The target is limonene-1,2-epoxide hydrolase.

Target sequence: MTPVPVESESANEELARRFLAAMGRLDVPALSDLLAEDATWWLAGDLPVSGFYDGKPAVIGDFLWSAAALFELGSLGFELHHLVSAADTVVAEYVGTGRGMISGTPYRNTYCTVFGCRDSKISSVREYLDTAHVGEVLYQPGNA

Starting minibinder sequence: SKAVEAIRKMFKELKEFKAEDGEDDPVKTMEMLLEIIKAVQELIKKGELTPEEYYDILMENLA

Predicted starting complex, target first:
Amino acid sequence: MTPVPVESESANEELARRFLAAMGRLDVPALSDLLAEDATWWLAGDLPVSGFYDGKPAVIGDFLWSAAALFELGSLGFELHHLVSAADTVVAEYVGTGRGMISGTPYRNTYCTVFGCRDSKISSVREYLDTAHVGEVLYQPGNA
Amino acid sequence: SKAVEAIRKMFKELKEFKAEDGEDDPVKTMEMLLEIIKAVQELIKKGELTPEEYYDILMENLA
């Protein structure tokens, strides 16, 4: 009997890489294809968009929608630094860059995001970042 | 202002679509938002809309 290879961790890391790449491009069809129908998203902290989003319609139509509205179109980019995976979990450390639509100032944040994977899809996202920076750059007019 | 009212109208149409069809088509909901963002960006560049006006409109429409 041939043992089942442990390629699920490598495949899960590829899912996370594809997801981050699609996020940087705001490739909504690709994001939708990578998310499970019952995917969840949780954003840490007390920002207006912080909290829990249950199901792909809420993840895309409420959370990703609200987050995208805060950036100048085309400015968002992600630079992946580390991936660690075990079982169905991938932890990604990366830098996100962009420009705040409202403030007009540069955005640069460090992220640690925990992806849950199931059936070759992202089934959960738990996102951690510097919320003070988000508040200053994305939710404040500039030197107004 | 005409710019503020135009952007508010676009958000109203998006929210109506989202309430009626958004569970079946969240991709379309997001595509409608990207059109609004593009319009806002152009209006701000032209000086026809301020970032503070956009912030007020956006906060009215966040869940």

The structures and binding effects described here may be plausible, but all are computed rather than measured.

Problem: Does binding survive Leu34Arg, in the binder's second helix, intact?

Solution: No, it is predicted to weaken sharply. Leu34 only grazes the target's Leu26, Val28 and Leu73. Arginine rests against Leu73 and hydrogen-bonds to the Leu26 backbone, while binder Ile37 also reaches Leu73. These gains do not explain the loss, though placing a charge among greasy side chains may cost more than the bond repays. The starting design remains the running best.

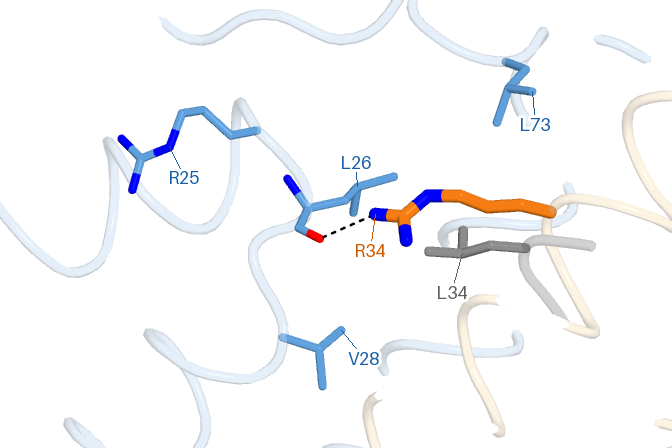
Leu34Arg beside target Arg25, Leu26, Val28 and Leu73, with the old side chain gray, the new one orange and the target's residues blue. The close-ups each come from a single predicted structure, whose polar contacts are dashed; the text counts only contacts that most of the models share.

Problem: Does Gln41Lys, farther along the second helix, reduce binding to the target?

Solution: Yes, it greatly reduces predicted binding, and the swap is dropped. Gln41 lies against the target's Glu72, Leu73 and Met101 and hydrogen-bonds to the Leu73 backbone. The lysine variant cannot be placed reliably, so its contacts are unknown. The neutral amide probably fits this loop in a way that a positive charge cannot, even with a glutamate nearby.

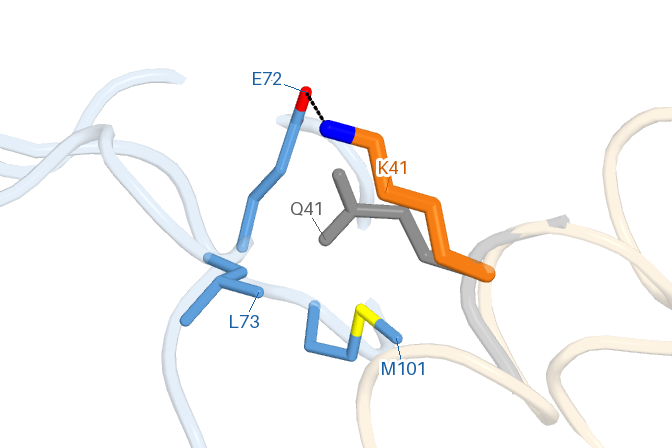
Gln41Lys with target Glu72, Leu73 and Met101.

Problem: Is Val27Ile, early in the second helix, likely to be harmful to binding?

Solution: Yes, it is predicted to be harmful, so valine stays. Val27 touches the target's Val28, and isoleucine, larger by one carbon, extends that contact to Pro29 and Ser32 on the same target helix. The contacts offer no clear reason for the decline, but they show that touching more of the target need not help.

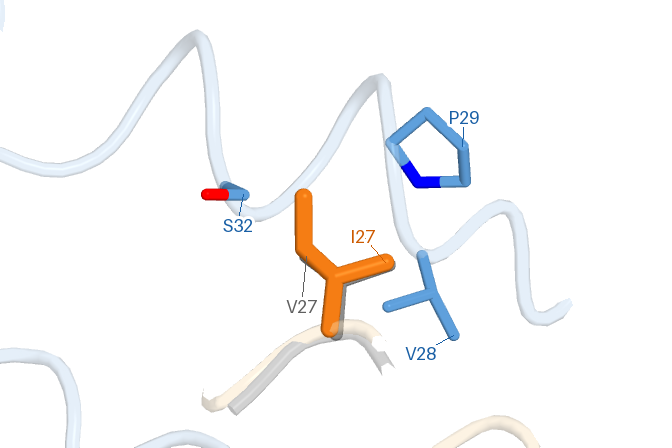
Val27Ile with target Val28, Pro29 and Ser32.

Problem: Does binding survive Ile37Phe, in the middle of the second helix, intact?

Solution: No, modelled binding is far weaker, and isoleucine is retained. Ile37 fits against the target's Ala69 and Met101, where a helix and a loop come together. With phenylalanine, no dependable arrangement of the complex emerges. One possible reading is that the rigid ring is too bulky for a space that suits a branched aliphatic side chain.

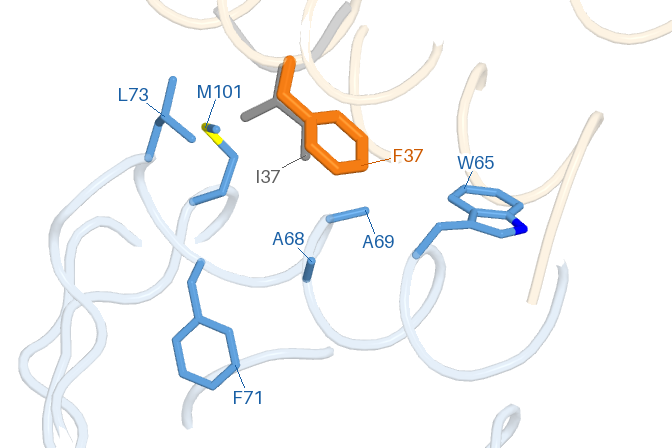
Ile37Phe among target Trp65, Ala68, Ala69, Phe71, Leu73 and Met101.

Problem: Does Leu33Phe, a turn earlier in that helix, reduce binding to the target?

Solution: Yes, the predicted reduction is large, so the running best is unchanged. Both side chains press on the target's Trp65 and Ala69, and the differences appear elsewhere. Binder Leu14 loses target Trp65, binder Ile37 loses target Met101, and binder Glu52 loses target Pro141. Losses spread across all three binder helices suggest that the larger ring wedges the surfaces apart.

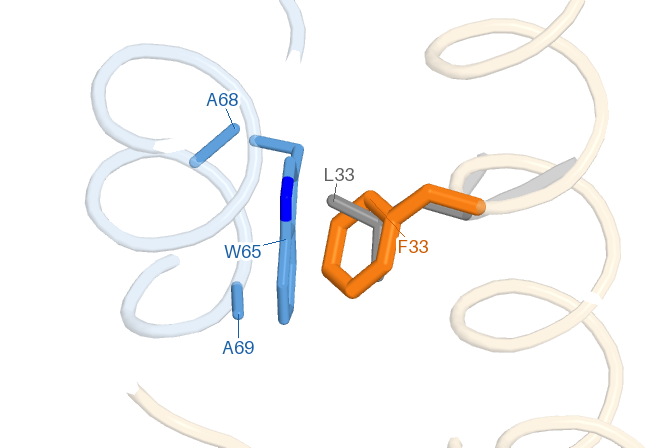
Leu33Phe with target Trp65, Ala68 and Ala69.

Problem: Is Tyr54Phe, in the binder's third helix, likely to be harmful to binding?

Solution: Yes, it is expected to be very harmful and is not kept. Tyr54 leans on the target's Met101 and Ile102 and hydrogen-bonds to the backbone of target Ala69. Phenylalanine lacks only the hydroxyl, yet this variant has no trustworthy bound structure. That points to the hydroxyl's bond as an anchor for the binder.

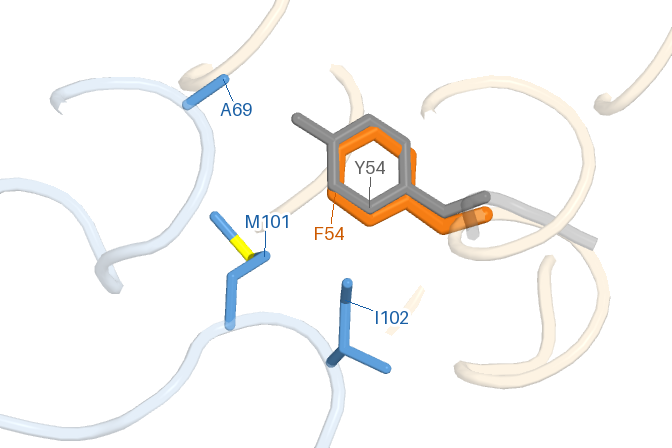
Tyr54Phe with target Ala69, Met101 and Ile102.

Problem: Does binding survive Tyr55His, at the next position in the third helix, intact?

Solution: Yes, predicted binding is about the same. Tyr55 sits against the target's Ile102 and Tyr139. Histidine keeps the Ile102 contact but exchanges packing against Tyr139 for a hydrogen bond to its backbone, and binder Ile37 picks up target Leu73. The gains and the loss seem to cancel, and the starting design is still the running best.

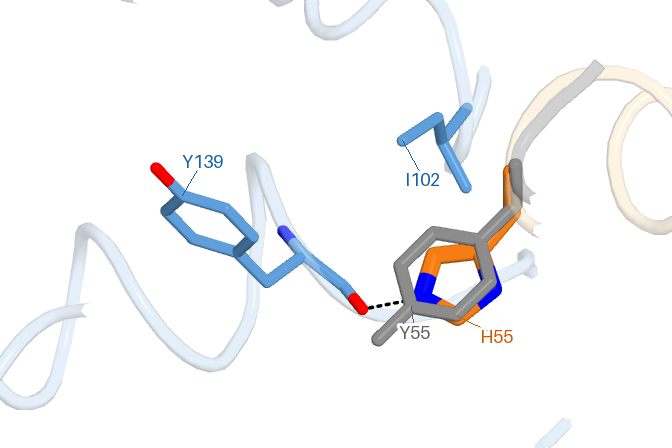
Tyr55His with target Ile102 and Tyr139.

Problem: Does Tyr55Lys, at the same position, reduce binding to the target?

Solution: No, it increases predicted binding, and this variant becomes the running best. Lysine preserves tyrosine's packing against the target's Ile102 and Tyr139 and adds a hydrogen bond to the Tyr139 backbone. Its long carbon chain can lie along nonpolar groups while its amine reaches a carbonyl. It thus appears to gain the bond without the sacrifice in packing that histidine makes.

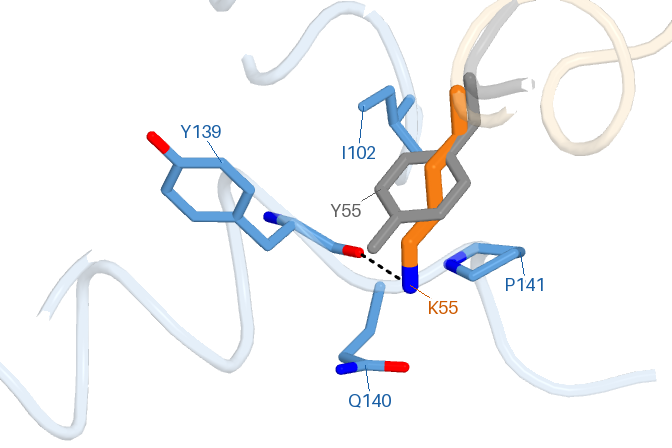
Tyr55Lys with target Ile102, Tyr139, Gln140 and Pro141.

Problem: Is Ala63Pro, at the binder's C-terminal tip, likely to be harmful to binding?

Solution: No, it is predicted to be beneficial, and Pro63 joins Lys55 in the running best. Alanine has no lasting contact with the target, whereas proline settles against the target's Asp62 and Trp65. Binder Leu58 now reaches Trp65 as well. Proline's ring restricts the backbone, so it may steady a loose end while supplying a small packing surface.

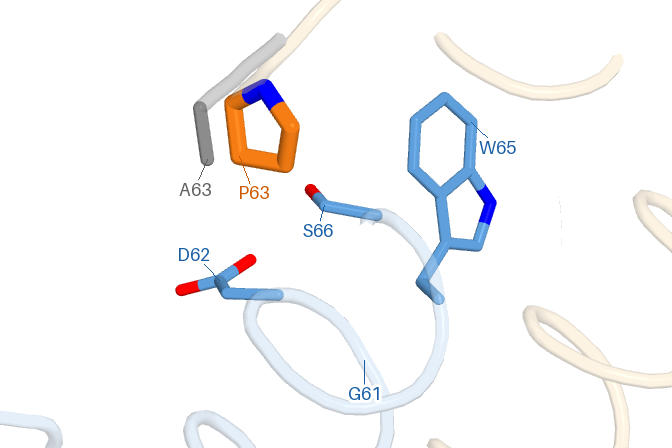
Ala63Pro with target Gly61, Asp62, Trp65 and Ser66.

Problem: Does binding survive Pro63Asn, at that same tip, intact?

Solution: No, computed binding weakens, and proline stays. Asparagine gives up the contacts with the target's Asp62 and Trp65 and finds no stable replacement, while binder Leu58 also parts from Trp65. This undoes what proline brought and supports the idea that a flexible polar residue cannot hold the tip in place.

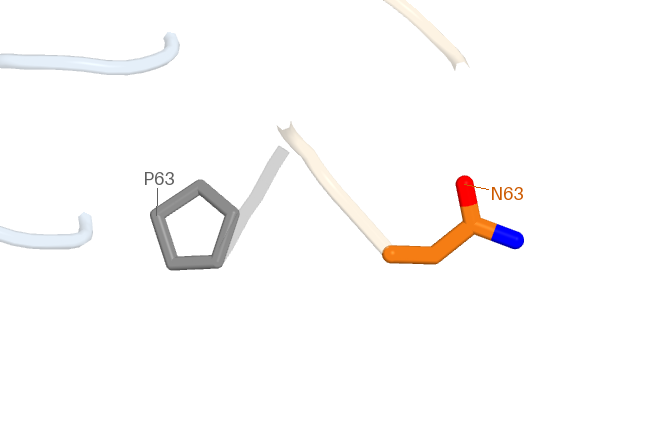
Pro63Asn, with the old binder laid onto the new pose and no target residue close enough to be drawn.

Problem: Does Lys55Arg, back in the third helix, reduce binding to the target?

Solution: No, predicted binding holds, though without a gain the running best keeps lysine. Arginine still touches the target's Ile102. In place of lysine's packing and hydrogen bond at target Tyr139, it lies against Pro141 and bonds to Gln140 in the same loop. This region seems to accept either long, positively charged side chain, each combining packing with a polar contact.

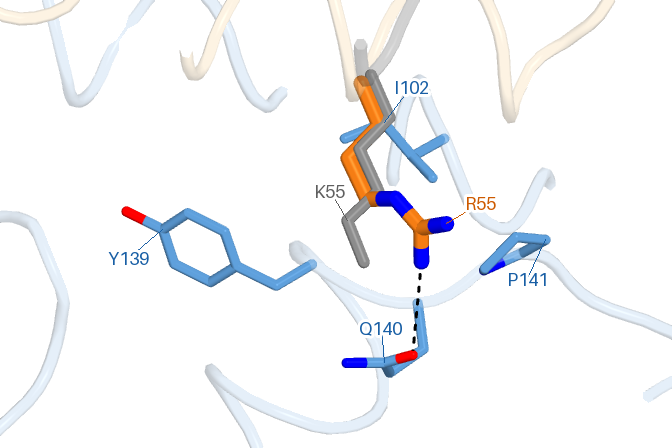
Lys55Arg with target Ile102, Tyr139, Gln140 and Pro141.

Problem: Is Met30Trp, in the second helix, likely to be harmful to binding?

Solution: Yes, it is predicted to do harm and is set aside. Met30 occupies a hydrophobic patch formed by the target's Val28, Leu64 and Trp65. Tryptophan keeps these and adds target Leu26, Ile60 and Ala68. However, binder Leu33 loses target Ala69, binder Leu62 loses target Ser66, and binder Leu58 exchanges target Trp65 for Leu70. The bulky indole probably wins its contacts by unsettling the surrounding fit.

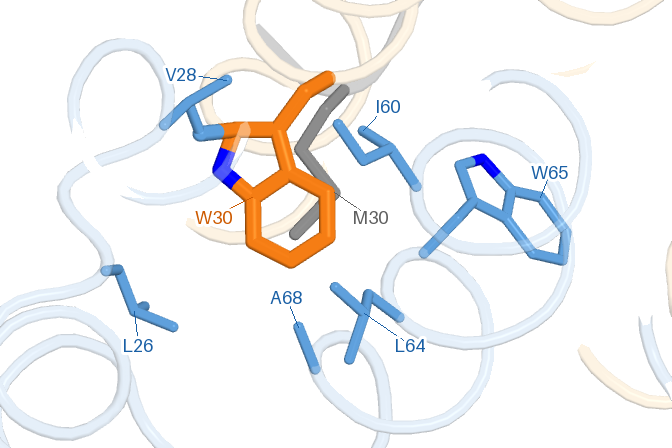
Met30Trp among target Leu26, Val28, Ile60, Leu64, Trp65 and Ala68.

Problem: Does binding survive Met30Leu, at the same site, intact?

Solution: Yes, and it is predicted to improve, so the running best now carries Leu30, Lys55 and Pro63. Leucine retains methionine's contacts with the target's Val28, Leu64 and Trp65 and adds Ile60. Binder Glu31 comes to rest on target Val28, although binder Leu62 leaves target Ser66. Compact and less flexible than methionine, leucine plausibly fills the patch without tryptophan's crowding.

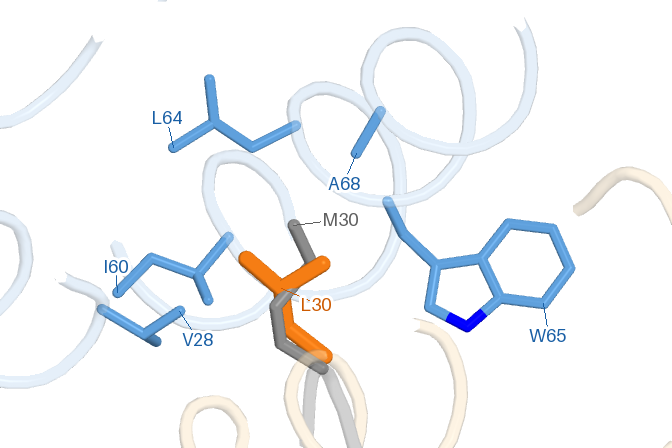
Met30Leu among target Val28, Ile60, Leu64, Trp65 and Ala68.

Problem: Does Ala19Lys, in the binder's first helix, reduce binding to the target?

Solution: No, modelled binding holds at about the same level. Neither alanine nor lysine makes a persistent contact with the target from here, so the added length and charge presumably face solvent. The swap is not carried forward.

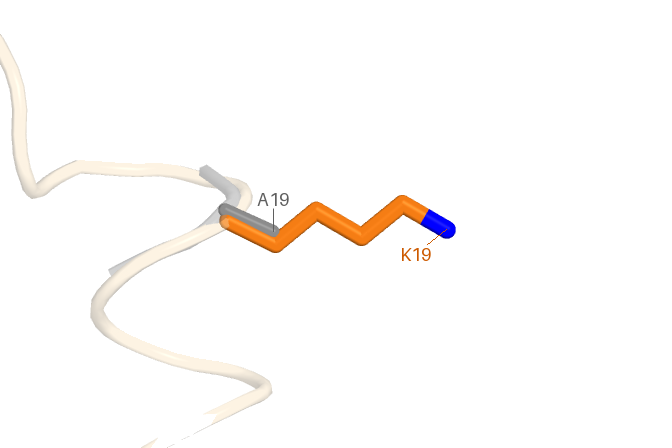
Ala19Lys, with no target residue near enough to be drawn.

Problem: Is Pro63Val, at the end of the binder chain, likely to be harmful to binding?

Solution: Yes, harm is expected, and proline is kept. Valine does not maintain proline's contacts with the target's Asp62 and Trp65, and binder Leu58 loses Trp65 too. Binder Leu62 gains target Trp65 and Ser66, but this does not make up the difference. With alanine, asparagine and valine all falling short, the benefit seems to come from proline's ring rather than from nonpolar character alone.

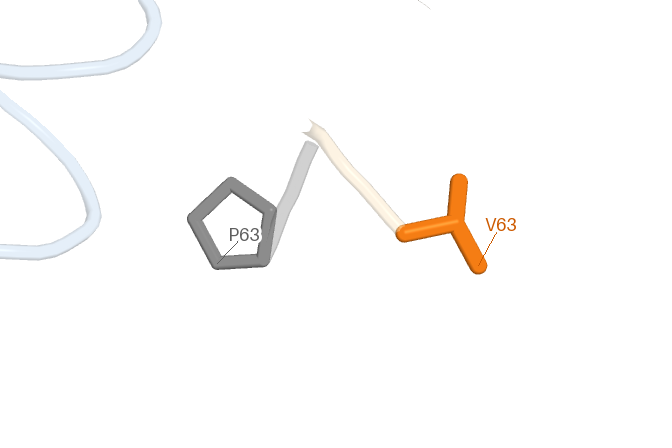
Pro63Val, with the old binder laid onto the new pose and no target residue near enough to be shown.

Problem: Does binding survive Thr29His, in the second helix, intact?

Solution: Yes, it is predicted to stay about the same, and threonine remains. Thr29 merely brushes the target's Gly61 and Trp65, while His29 hydrogen-bonds to Trp65 through its own backbone. Binder Leu34 and Ile37 gain target Leu26 and Leu73, respectively. Against that, binder Lys18 loses its hydrogen bond to the target's Gly61 backbone and its salt bridge with Asp62, and binder Met59 loses target Pro48. The changes appear to balance.

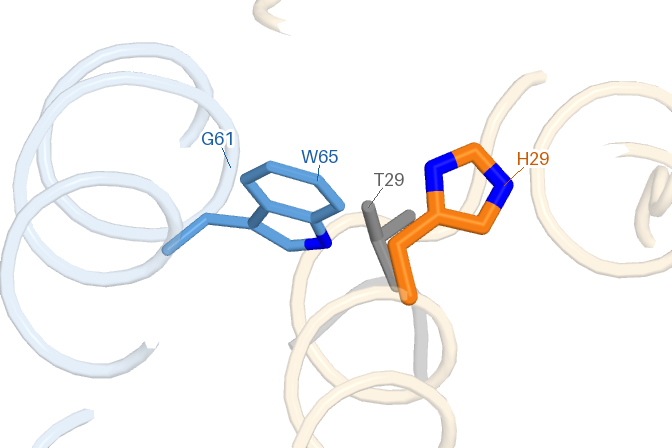
Thr29His with target Gly61 and Trp65.

Problem: Does Pro26Phe, near the start of the second helix, reduce binding to the target?

Solution: Yes, it reduces computed binding, and the swap is dropped. Pro26 nestles against the target's Pro57 and Ile60. Phenylalanine keeps both and reaches target Lys56, but binder Glu31 loses target Val28 and binder Leu58 loses target Trp65. The larger ring may tilt the binder, and proline may also be better suited to beginning a helix.

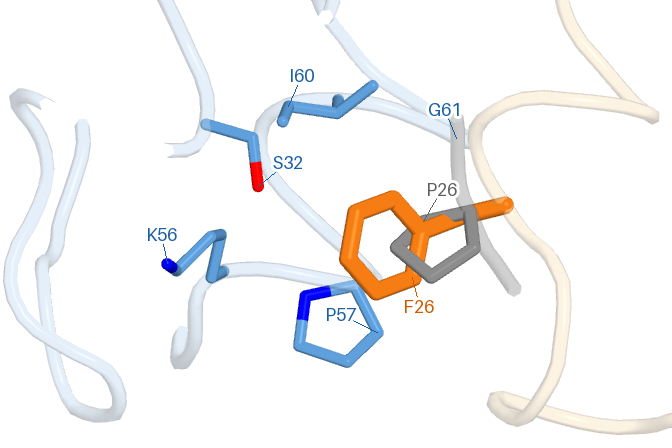
Pro26Phe with target Ser32, Lys56, Pro57, Ile60 and Gly61.

Problem: Is Tyr54Leu, in the third helix, likely to be harmful to binding?

Solution: Yes, the predicted harm is large, so tyrosine stays. Leucine still touches the target's Met101 and Ile102 but cannot form the hydrogen bond to the Ala69 backbone. Binder Leu58 shifts from target Trp65 and Ala69 to Ile102, and binder Met59 loses target Pro48. New packing of binder Gln41 on target Leu73 and binder Leu62 on target Ala69 does not compensate. Together with Tyr54Phe, this suggests that hydrophobic bulk cannot replace the hydroxyl.

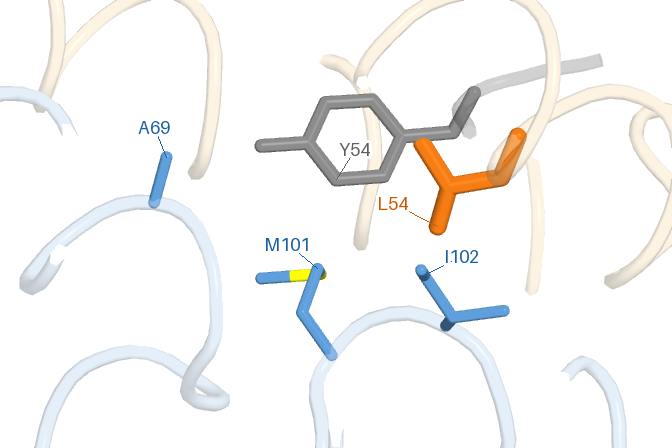
Tyr54Leu with target Ala69, Met101 and Ile102.

Problem: Does binding survive Glu31Met, in the second helix, intact?

Solution: Yes, predicted binding is essentially unchanged, and the running best keeps glutamate. Both side chains lie against the target's Val28. The carbon stem of glutamate probably already supplies what this contact needs, leaving little for a fully nonpolar residue to add.

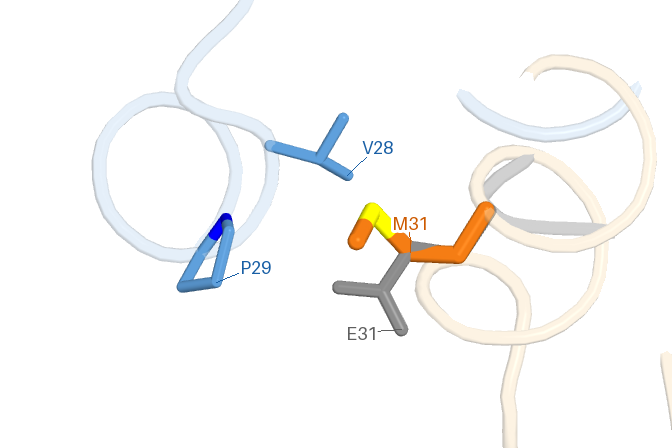
Glu31Met with target Val28 and Pro29.

The best design overall carries Met30Leu, Tyr55Lys and Ala63Pro. It is predicted to bind far better than the starting design, and its interface is modelled with confidence.

Final sequence: SKAVEAIRKMFKELKEFKAEDGEDDPVKTLEMLLEIIKAVQELIKKGELTPEEYKDILMENLP

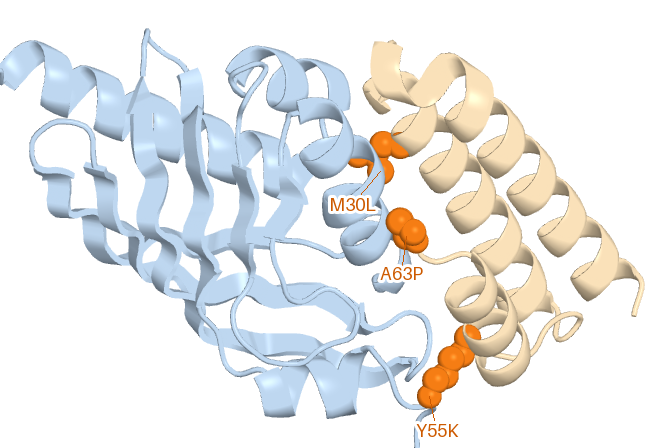
The whole final complex, with the target pale blue, the binder pale orange and the side chains that differ from the start as orange spheres.

The predictions favor a binder that covers the target helix around Trp65 and Ala69 with closely fitting nonpolar side chains. The binder's Phe11, Leu14, Leu30, Leu33, Leu58 and Pro63 gather around target Trp65, while binder Ile37 spans target Ala69 and Met101. Along the binder's second helix, modest size does best: proline at 26, valine at 27, leucine at 30 and 33, and isoleucine at 37. At position 63, proline is preferred to every alternative tried.

They also favor hydrogen bonds to the target's backbone from side chains that pack at the same time: binder Tyr54 to target Ala69, binder Gln41 to target Leu73, and binder Lys55 to target Tyr139. Arginine serves about as well at 55 through different contacts, and binder positions 19, 29 and 31 tolerate the swaps tried there.

The predictions argue against aromatic rings at binder positions 26, 30, 33 and 37, isoleucine at 27, arginine at 34, lysine at 41, and removal of the Tyr54 hydroxyl. On this target, they favor a side chain that fits without disturbing its neighbors over one that simply touches more surface.